# Interface mutations in a minibinder against an Arachis ipaensis cysteine proteinase inhibitor

The starting design is a 90-residue minibinder that rests its third and fourth helices against the target, cysteine proteinase inhibitor 1 isoform X1 from Arachis ipaensis. All structures and binding outcomes described here are computer predictions, not measurements.

Target sequence: MCGGVGPYSMTDKYRQKLVKDMIQKSLRIYNRKNKVNFEFDKLVSVNAGAVAGLMFYITFNARSGDDAPQTFYSKVWKTFNGYIKVQFCVIGSWYISGCWYISGCWYISGCWYFSGLSCGI

Starting binder sequence: QTAAEIVRRALDRVDSGRASYEQIKREFERLRARYEGPARNQLAVELAEAFIALYHELKSEPDSPEVRRRIRKLKRIYDEFDEVFYKGSQ

Structure prediction before any mutation:
């Protein structure tokens, strides 16, 4: 997995729409599960690998009302049949122990180490 | 040659009997071998996107035995691509 993941170029409208749809679906699932109302704020990074379709590792900011934006991490699978399946979506304020927790949780995905993993900061 | 052209040509050649699945697999192996590192990953992602796009195109056509046959062939070609690029990345 780690060796087959890299930056996903956002230069065409198809990719931009796809990633937007993935973020919206990730937030819908997160909001429903946690009974909150985060709205998309800003894309930070996207990485992808060709694994049984496409696997996406998306880092983005979202905010709830007037609160400061928070960082979210989402792993999303686009199947060969075209279905978008959110594997997980978590909020980055979870970092508190530094890169150890973030690395542990997302190291298997590899992409997160490359796309913004922060050891301690 | 774009990833979309590569995938469509592979399907057309298999569909017309001008290429076997084993021949297609070897062509993907050679294509993979031309690149390394980030460029190889980018190629693999572009090819996977092309497979999904062509699948969607075929699924949007009126259902018929011919369309179903082409979808089965496309899925089989995808399996060869996936084995080459996924297995080769392990």
């Amino acid at each position: 997995m780690c060796g087959g993941v890299g930056p996903y170029s956002m230069t065409d409208k198809y990719r931009q729409k796809l990633v937007k749809d993935m973020i919206q679906k990730s937030l819908r699932i997160y909001n429903r599960k946690n009974k909150v109302n985060f709205e998309f704020d800003k894309l930070v990074s996207v990485n992808a690998g060709a694994v049984a379709g496409l696997m996406f590792y998306i880092t983005f900011n979202a905010r709830s009302g007037d609160d400061a934006p928070q960082t979210f991490y989402s792993k999303v699978w686009k199947t060969f049949n075209g279905y978008i399946k959110v594997q997980f979506c978590v909020i980055g304020s979870w970092y508190i122990s530094g890169c150890w927790y973030i690395s542990g949780c997302w190291y298997i995905s590899g992409c997160w180490y490359f796309s913004g993993l922060s050891c301690g900061i | 040659q774009t990833a979309a052209e590569i995938v469509r040509r592979a399907l057309d050649r298999v569909d017309s009997g001008r290429a076997s699945y084993e021949q297609i697999k070897r062509e993907f192996e050679r294509l993979r071998a031309r690149y390394e590192g980030p460029a190889r990953n980018q190629l693999a992602v572009e090819l996977a996107e092309a497979f999904i796009a062509l699948y969607h195109e075929l699924k949007s056509e009126p259902d018929s035995p011919e369309v179903r046959r082409r979808i089965r062939k496309l899925k089989r070609i995808y399996d060869e691509f996936d084995e080459v690029f996924y297995k080769g990345s392990q």

On binder helix 3, Asn41 lies against target Gly4 and Val5, while Val45, Ala48 and Ile52 gather around the target's strand residue Leu54. Binder Glu49 hydrogen-bonds to target Tyr8 and forms a salt bridge with target Arg15. Binder Ile52, Tyr55, Leu74, Lys75 and Tyr78 surround the target's loop residue Phe80, and binder Tyr86 touches target Val51.

## Step 1. p.Tyr78His

The mutation p.Tyr78His is predicted to be beneficial and becomes the current lead. On helix 4, tyrosine hydrogen-bonds to the backbone of target Gly53 and leans on Phe80. Histidine keeps the Phe80 contact and meets target Ala52 instead of Gly53. Binder Tyr55 also loses its hydrogen bond to target Asn81, so the smaller ring may fit well enough to outweigh the lost bonds.

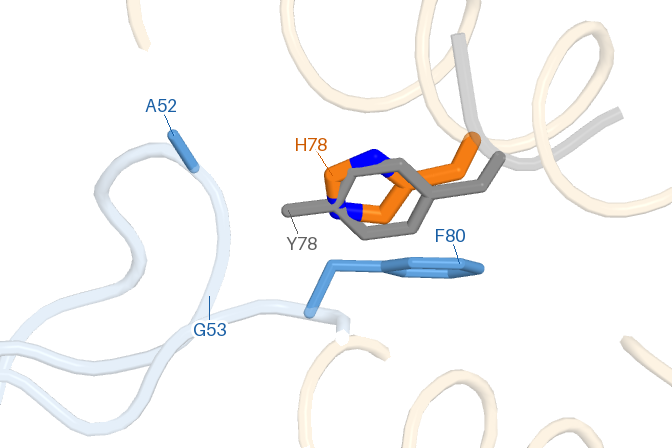
Close-up of p.Tyr78His, with the old side chain in gray, the new one in orange and target Ala52, Gly53 and Phe80 in blue. The close-ups each come from a single predicted structure, whose polar contacts are dashed; the description keeps to bonds found in a majority of the models.

## Step 2. p.Val67Thr and p.His78Tyr

Together, p.Val67Thr and p.His78Tyr are predicted to be deleterious and are discarded. Neither residue at binder position 67 steadily contacts the target. With Tyr78 restored, the hydrogen bonds to target Gly53 and Asn81 return, but binder Phe51 and Leu74 lose contact with target Phe80. Enclosing that ring may matter more than those bonds.

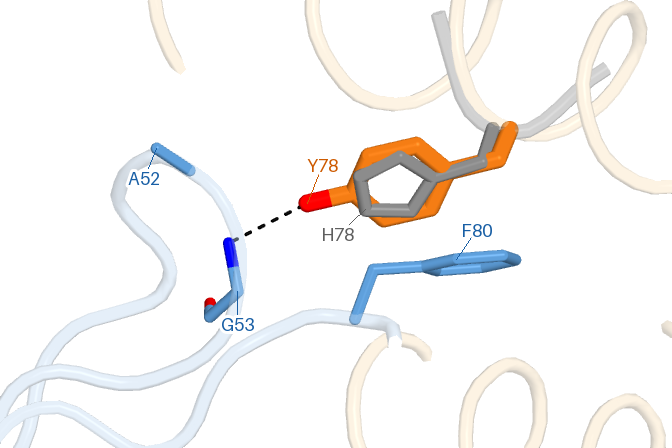
The p.His78Tyr reversion beside target Ala52, Gly53 and Phe80.

## Step 3. p.Asn41Arg

A deleterious effect is predicted for p.Asn41Arg, so the current lead stands. Binder Asn41 hydrogen-bonds to the backbone of target Val5 and Ala48. Arginine lies along target Gly4, Val5 and Gly6 without those bonds, and binder Val45 loses contact with target Ala48. A compact amide probably suits this exposed backbone better than a long, charged side chain.

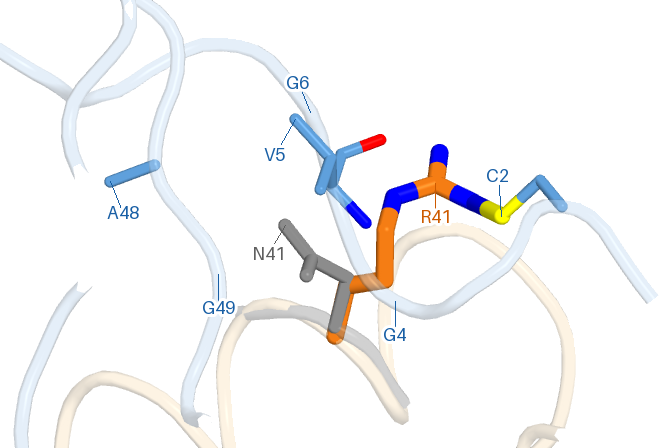
The p.Asn41Arg site with target Cys2, Gly4, Val5, Gly6, Ala48 and Gly49.

## Step 4. p.Asn41Gln

The p.Asn41Gln mutation is predicted to be neutral and is not adopted at this step. Glutamine keeps the backbone hydrogen bond to target Ala48, exchanges the one to Val5 for one to Gly6, and lies along target residues 4 to 6. The longer amide appears to do an equivalent job.

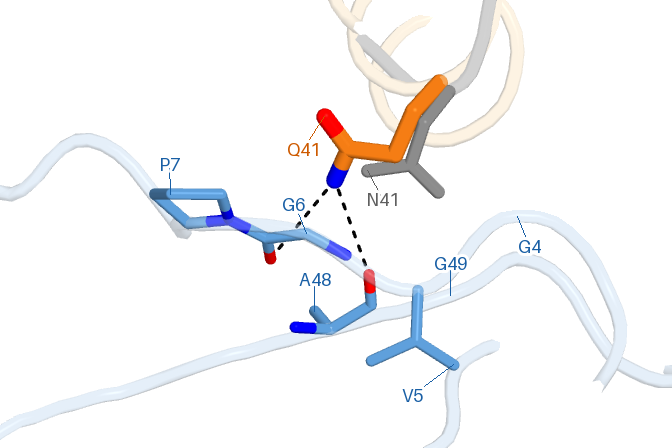
The p.Asn41Gln site with target Gly4, Val5, Gly6, Pro7, Ala48 and Gly49.

## Step 5. p.Ile77Val and p.His78Tyr

Combining p.Ile77Val with p.His78Tyr is predicted to be deleterious, and neither is kept. Binder position 77 has no persistent target contact with either side chain. Tyr78 again trades contact with target Ala52 for the Gly53 backbone bond, and step 1 makes this reversion the likelier cause.

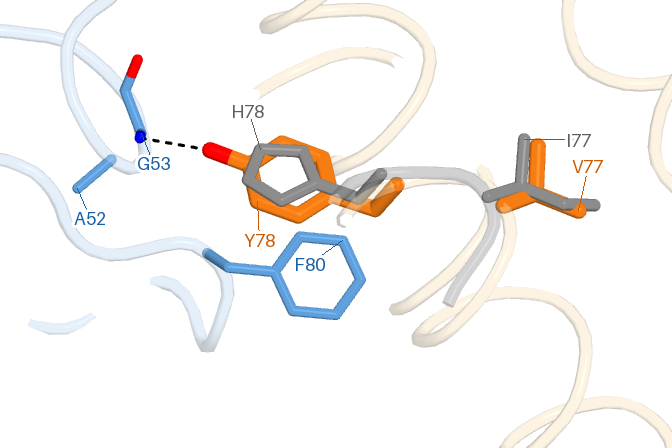
Close-up of p.His78Tyr and p.Ile77Val with target Ala52, Gly53 and Phe80.

## Step 6. p.Ala48Ser

The prediction for p.Ala48Ser is deleterious, so the binder retains alanine. Both side chains touch target Leu54. Serine adds a hydrogen bond to the backbone of target Gly53, and binder Glu49 gains contact with Leu54. Burying a hydroxyl beside a leucine may cost more in lost hydration than the new bond repays.

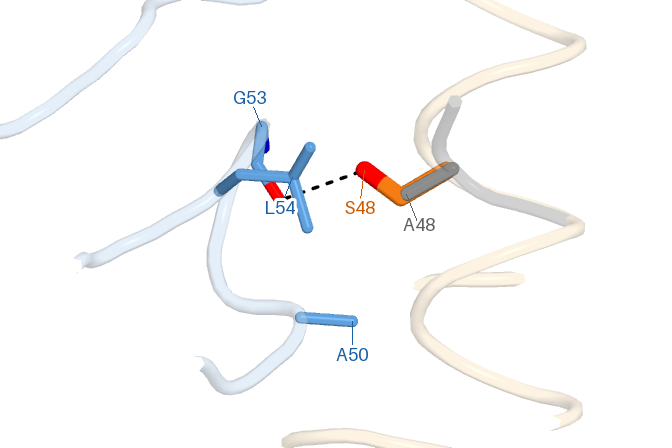
The p.Ala48Ser site beside target Ala50, Gly53 and Leu54.

## Step 7. p.Asn41Gln and p.Tyr86Ala

The pair p.Asn41Gln and p.Tyr86Ala is predicted to be beneficial, and both join His78 in the current lead. Gln41 bonds to the backbone of target Gly6 and Ala48, as in step 4, and also reaches target Met1. On helix 4, Tyr86 rests on target Val51, whereas alanine only grazes Ala50 and Val51. Since glutamine alone is neutral, removing the bulky ring probably helps, either independently or in concert with Gln41.

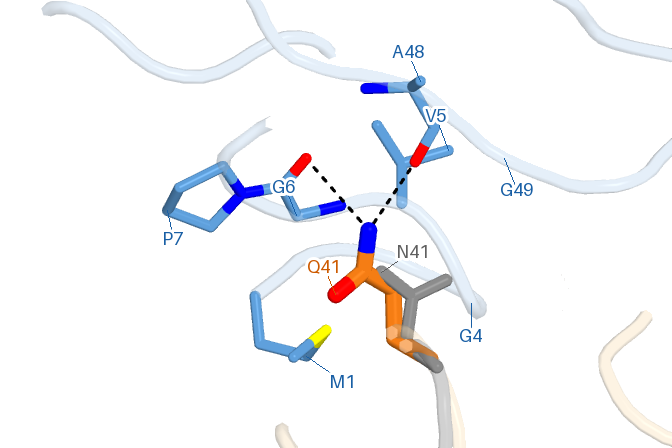
The p.Asn41Gln site with target Met1, Gly4, Val5, Gly6, Pro7, Ala48 and Gly49.

## Step 8. p.Glu49Val

The p.Glu49Val mutation is predicted to be strongly deleterious and is rejected. Glutamate lies against target Tyr8, hydrogen-bonds to it and pairs with Arg15. The variant cannot be placed reliably on the target, plausibly because valine offers neither a hydrogen-bond acceptor nor a negative charge in its side chain.

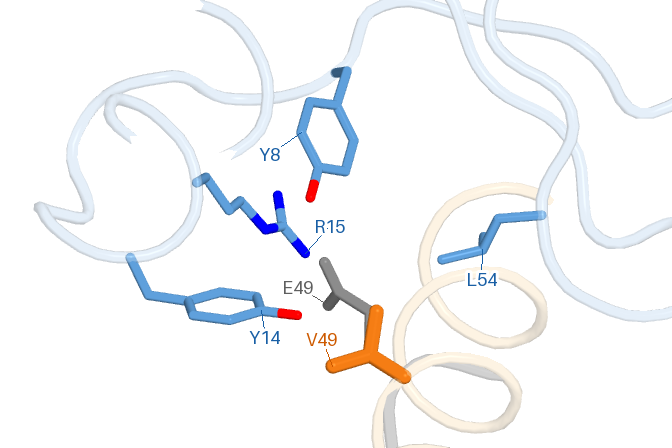
The p.Glu49Val variant laid onto the earlier pose, with target Tyr8, Tyr14, Arg15 and Leu54.

## Step 9. p.Gly37Ile

A neutral result is predicted for p.Gly37Ile, leaving the current lead unchanged. Glycine in this binder loop brushes target Met1, and isoleucine only skims target Gly3. The added hydrophobic bulk seems too peripheral to contribute.

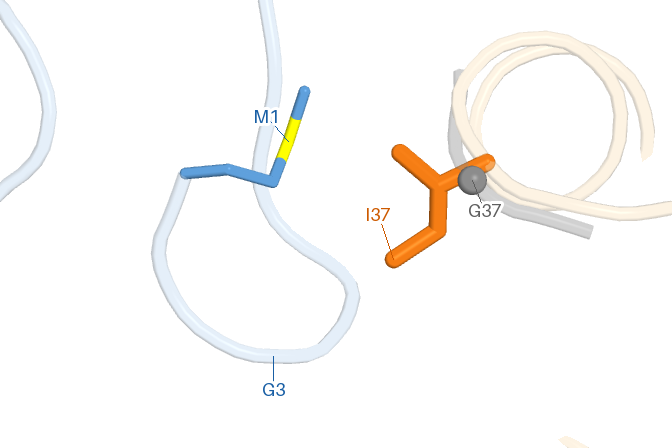
The p.Gly37Ile site near target Met1 and Gly3.

## Step 10. p.Gln41His and p.Ala86Tyr

Introducing p.Gln41His with p.Ala86Tyr is predicted to be strongly deleterious, and both are dropped. Histidine bonds to the backbone of target Gly6 and Pro7 but lacks glutamine's link to target Ala48. Binder Val45 loses target Ala48 and Gly49, while Tyr86 returns to target Val51. A looser hold on the strand and the restored bulk may both contribute, although their effects are not separated here.

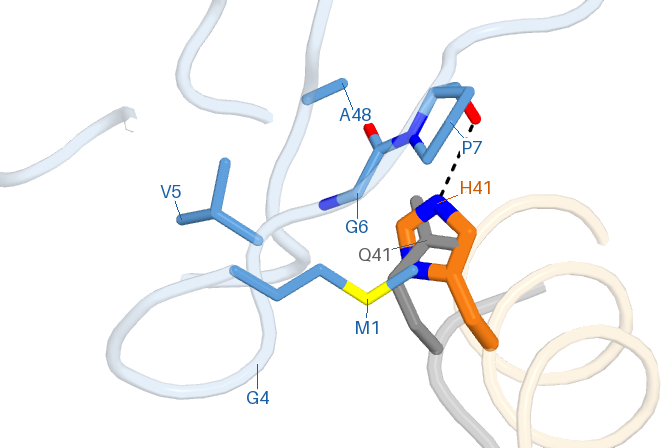
The p.Gln41His site with target Met1, Gly4, Val5, Gly6, Pro7 and Ala48.

## Step 11. p.Ile77Val

On its own, p.Ile77Val is predicted to be neutral and is not retained. Neither side chain engages the target consistently, which supports attributing the decline in step 5 to Tyr78.

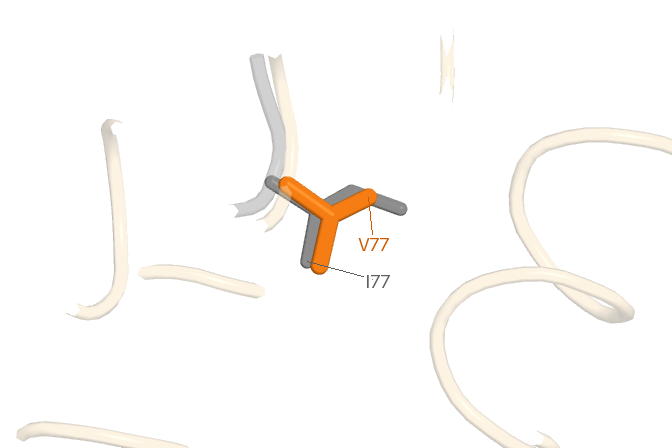
Close-up of p.Ile77Val, with no target residue near enough to draw.

## Step 12. p.Ala48Arg and p.Glu49Tyr

A strongly deleterious outcome is predicted for p.Ala48Arg with p.Glu49Tyr, so the current lead is unchanged. No dependable binding geometry emerges. Arginine may crowd target Leu54 where alanine fits, and tyrosine cannot reproduce glutamate's salt bridge to target Arg15, but neither mutation can be singled out.

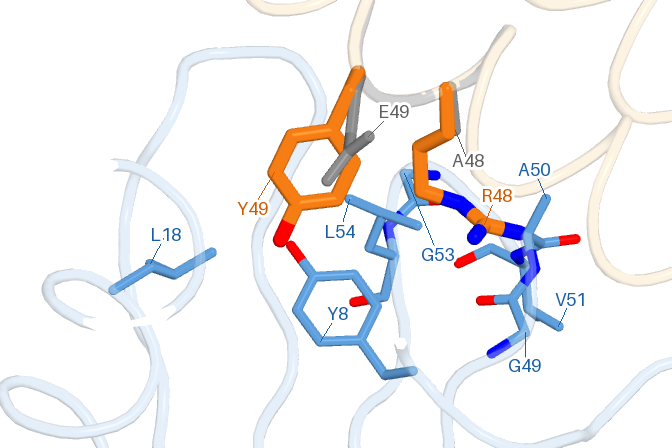
The p.Ala48Arg and p.Glu49Tyr variant laid onto the earlier pose, with target Tyr8, Leu18, Gly49, Ala50, Val51, Gly53 and Leu54.

## Step 13. p.Gln90Ser

The p.Gln90Ser mutation is predicted to be neutral, and glutamine stays. The binder's terminal glutamine has only a glancing contact with target Leu117, and serine has no lasting partner. Binder Glu49 also stops packing against target Tyr8, at no evident cost.

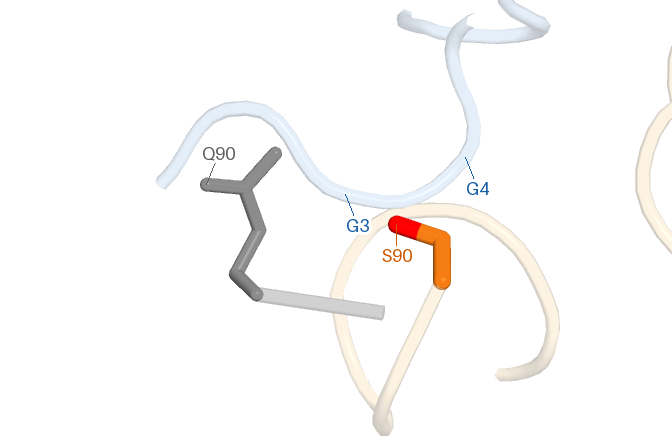
Close-up of p.Gln90Ser, with the old binder laid onto the new pose and target Gly3 and Gly4 drawn.

## Step 14. p.Glu49Met

For p.Glu49Met, the predicted effect is strongly deleterious, and glutamate is retained. Methionine is long and flexible but cannot replace the carboxylate's bonds to target Tyr8 and Arg15, and the variant's placement is uncertain. Alongside the valine result, this suggests that the site needs charge and hydrogen bonding as well as reach.

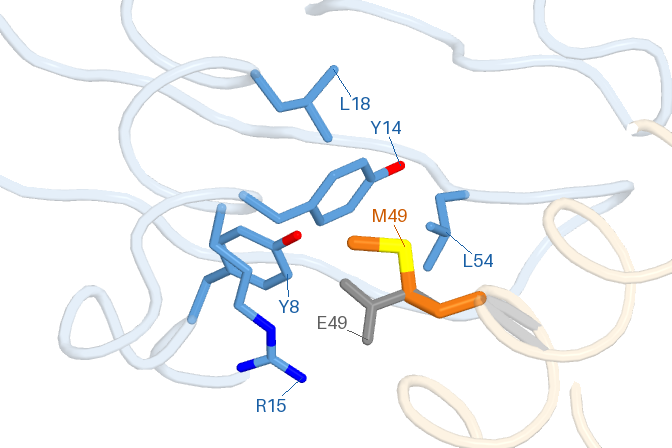
The p.Glu49Met variant laid onto the earlier pose, with target Tyr8, Tyr14, Arg15, Leu18 and Leu54.

## Step 15. p.Lys75Val

The p.Lys75Val mutation is predicted to be deleterious and is set aside. Both residues touch target Phe80, so the contacts do not explain the difference. Short, β-branched valine may cover the ring less well or suit helix 4 poorly.

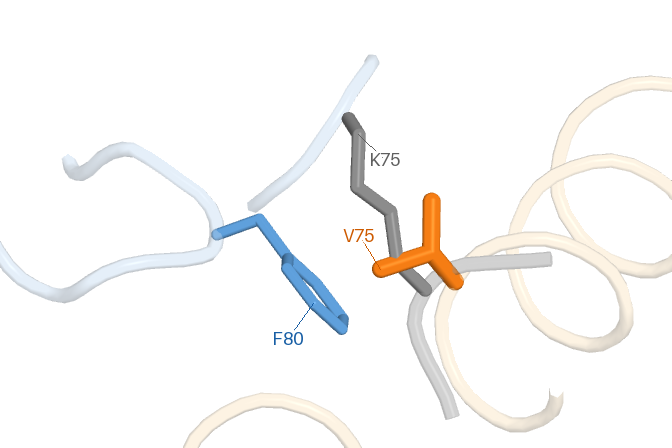
The p.Lys75Val site beside target Phe80.

## Step 16. p.Tyr55Asn

A beneficial effect is predicted for p.Tyr55Asn, which enters the current lead. Tyrosine on helix 3 rests against target Phe80 and Asn81. Asparagine still touches Phe80 and hydrogen-bonds to its backbone and to Asn81, while binder Lys59 gains its own bond to Asn81. The smaller amide appears to match the polar edge of this target loop better.

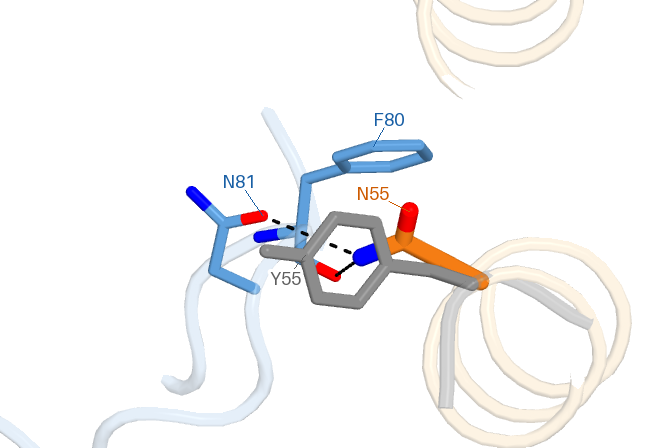
The p.Tyr55Asn site beside target Phe80 and Asn81.

## The final design and what the target favors

The best design comes from step 16 and carries p.Asn41Gln, p.Tyr55Asn, p.Tyr78His and p.Tyr86Ala. Its predicted binding is far better than that of the starting design, and its interface is modelled with confidence.

Final binder sequence: QTAAEIVRRALDRVDSGRASYEQIKREFERLRARYEGPARQQLAVELAEAFIALNHELKSEPDSPEVRRRIRKLKRIHDEFDEVFAKGSQ

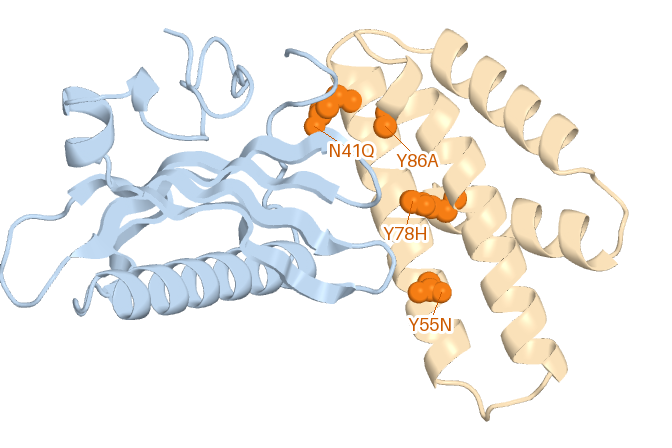
The final complex, with the target in pale blue, the binder in pale orange and side chains that differ from the start as orange spheres.

The predictions favor a hydrophobic center flanked by polar anchors. Binder Val45, a small Ala48 and Ile52 cover target Leu54, while binder Phe51, Ile52, Leu74, Lys75 and His78 enclose target Phe80. Binder Phe81 touches target Ala50, and binder Asp82 bonds to the backbone of target Ala52, although neither is tested by mutation.

The clearest polar preference is for glutamate at binder position 49, facing target Tyr8 and Arg15. The predictions also favor an amide at binder position 41, bridging the target's N-terminal loop and strand, and asparagine at 55, working with Lys59 against target Asn81. Alanine is preferred at binder position 86, at least alongside Gln41.

They disfavor hydrophobic replacements at binder position 49, arginine at 41, serine at 48, valine at 75 and tyrosine at 78. Single mutations at the peripheral positions 37, 77 and 90 change little, and an extra hydrogen bond does not by itself improve predicted binding.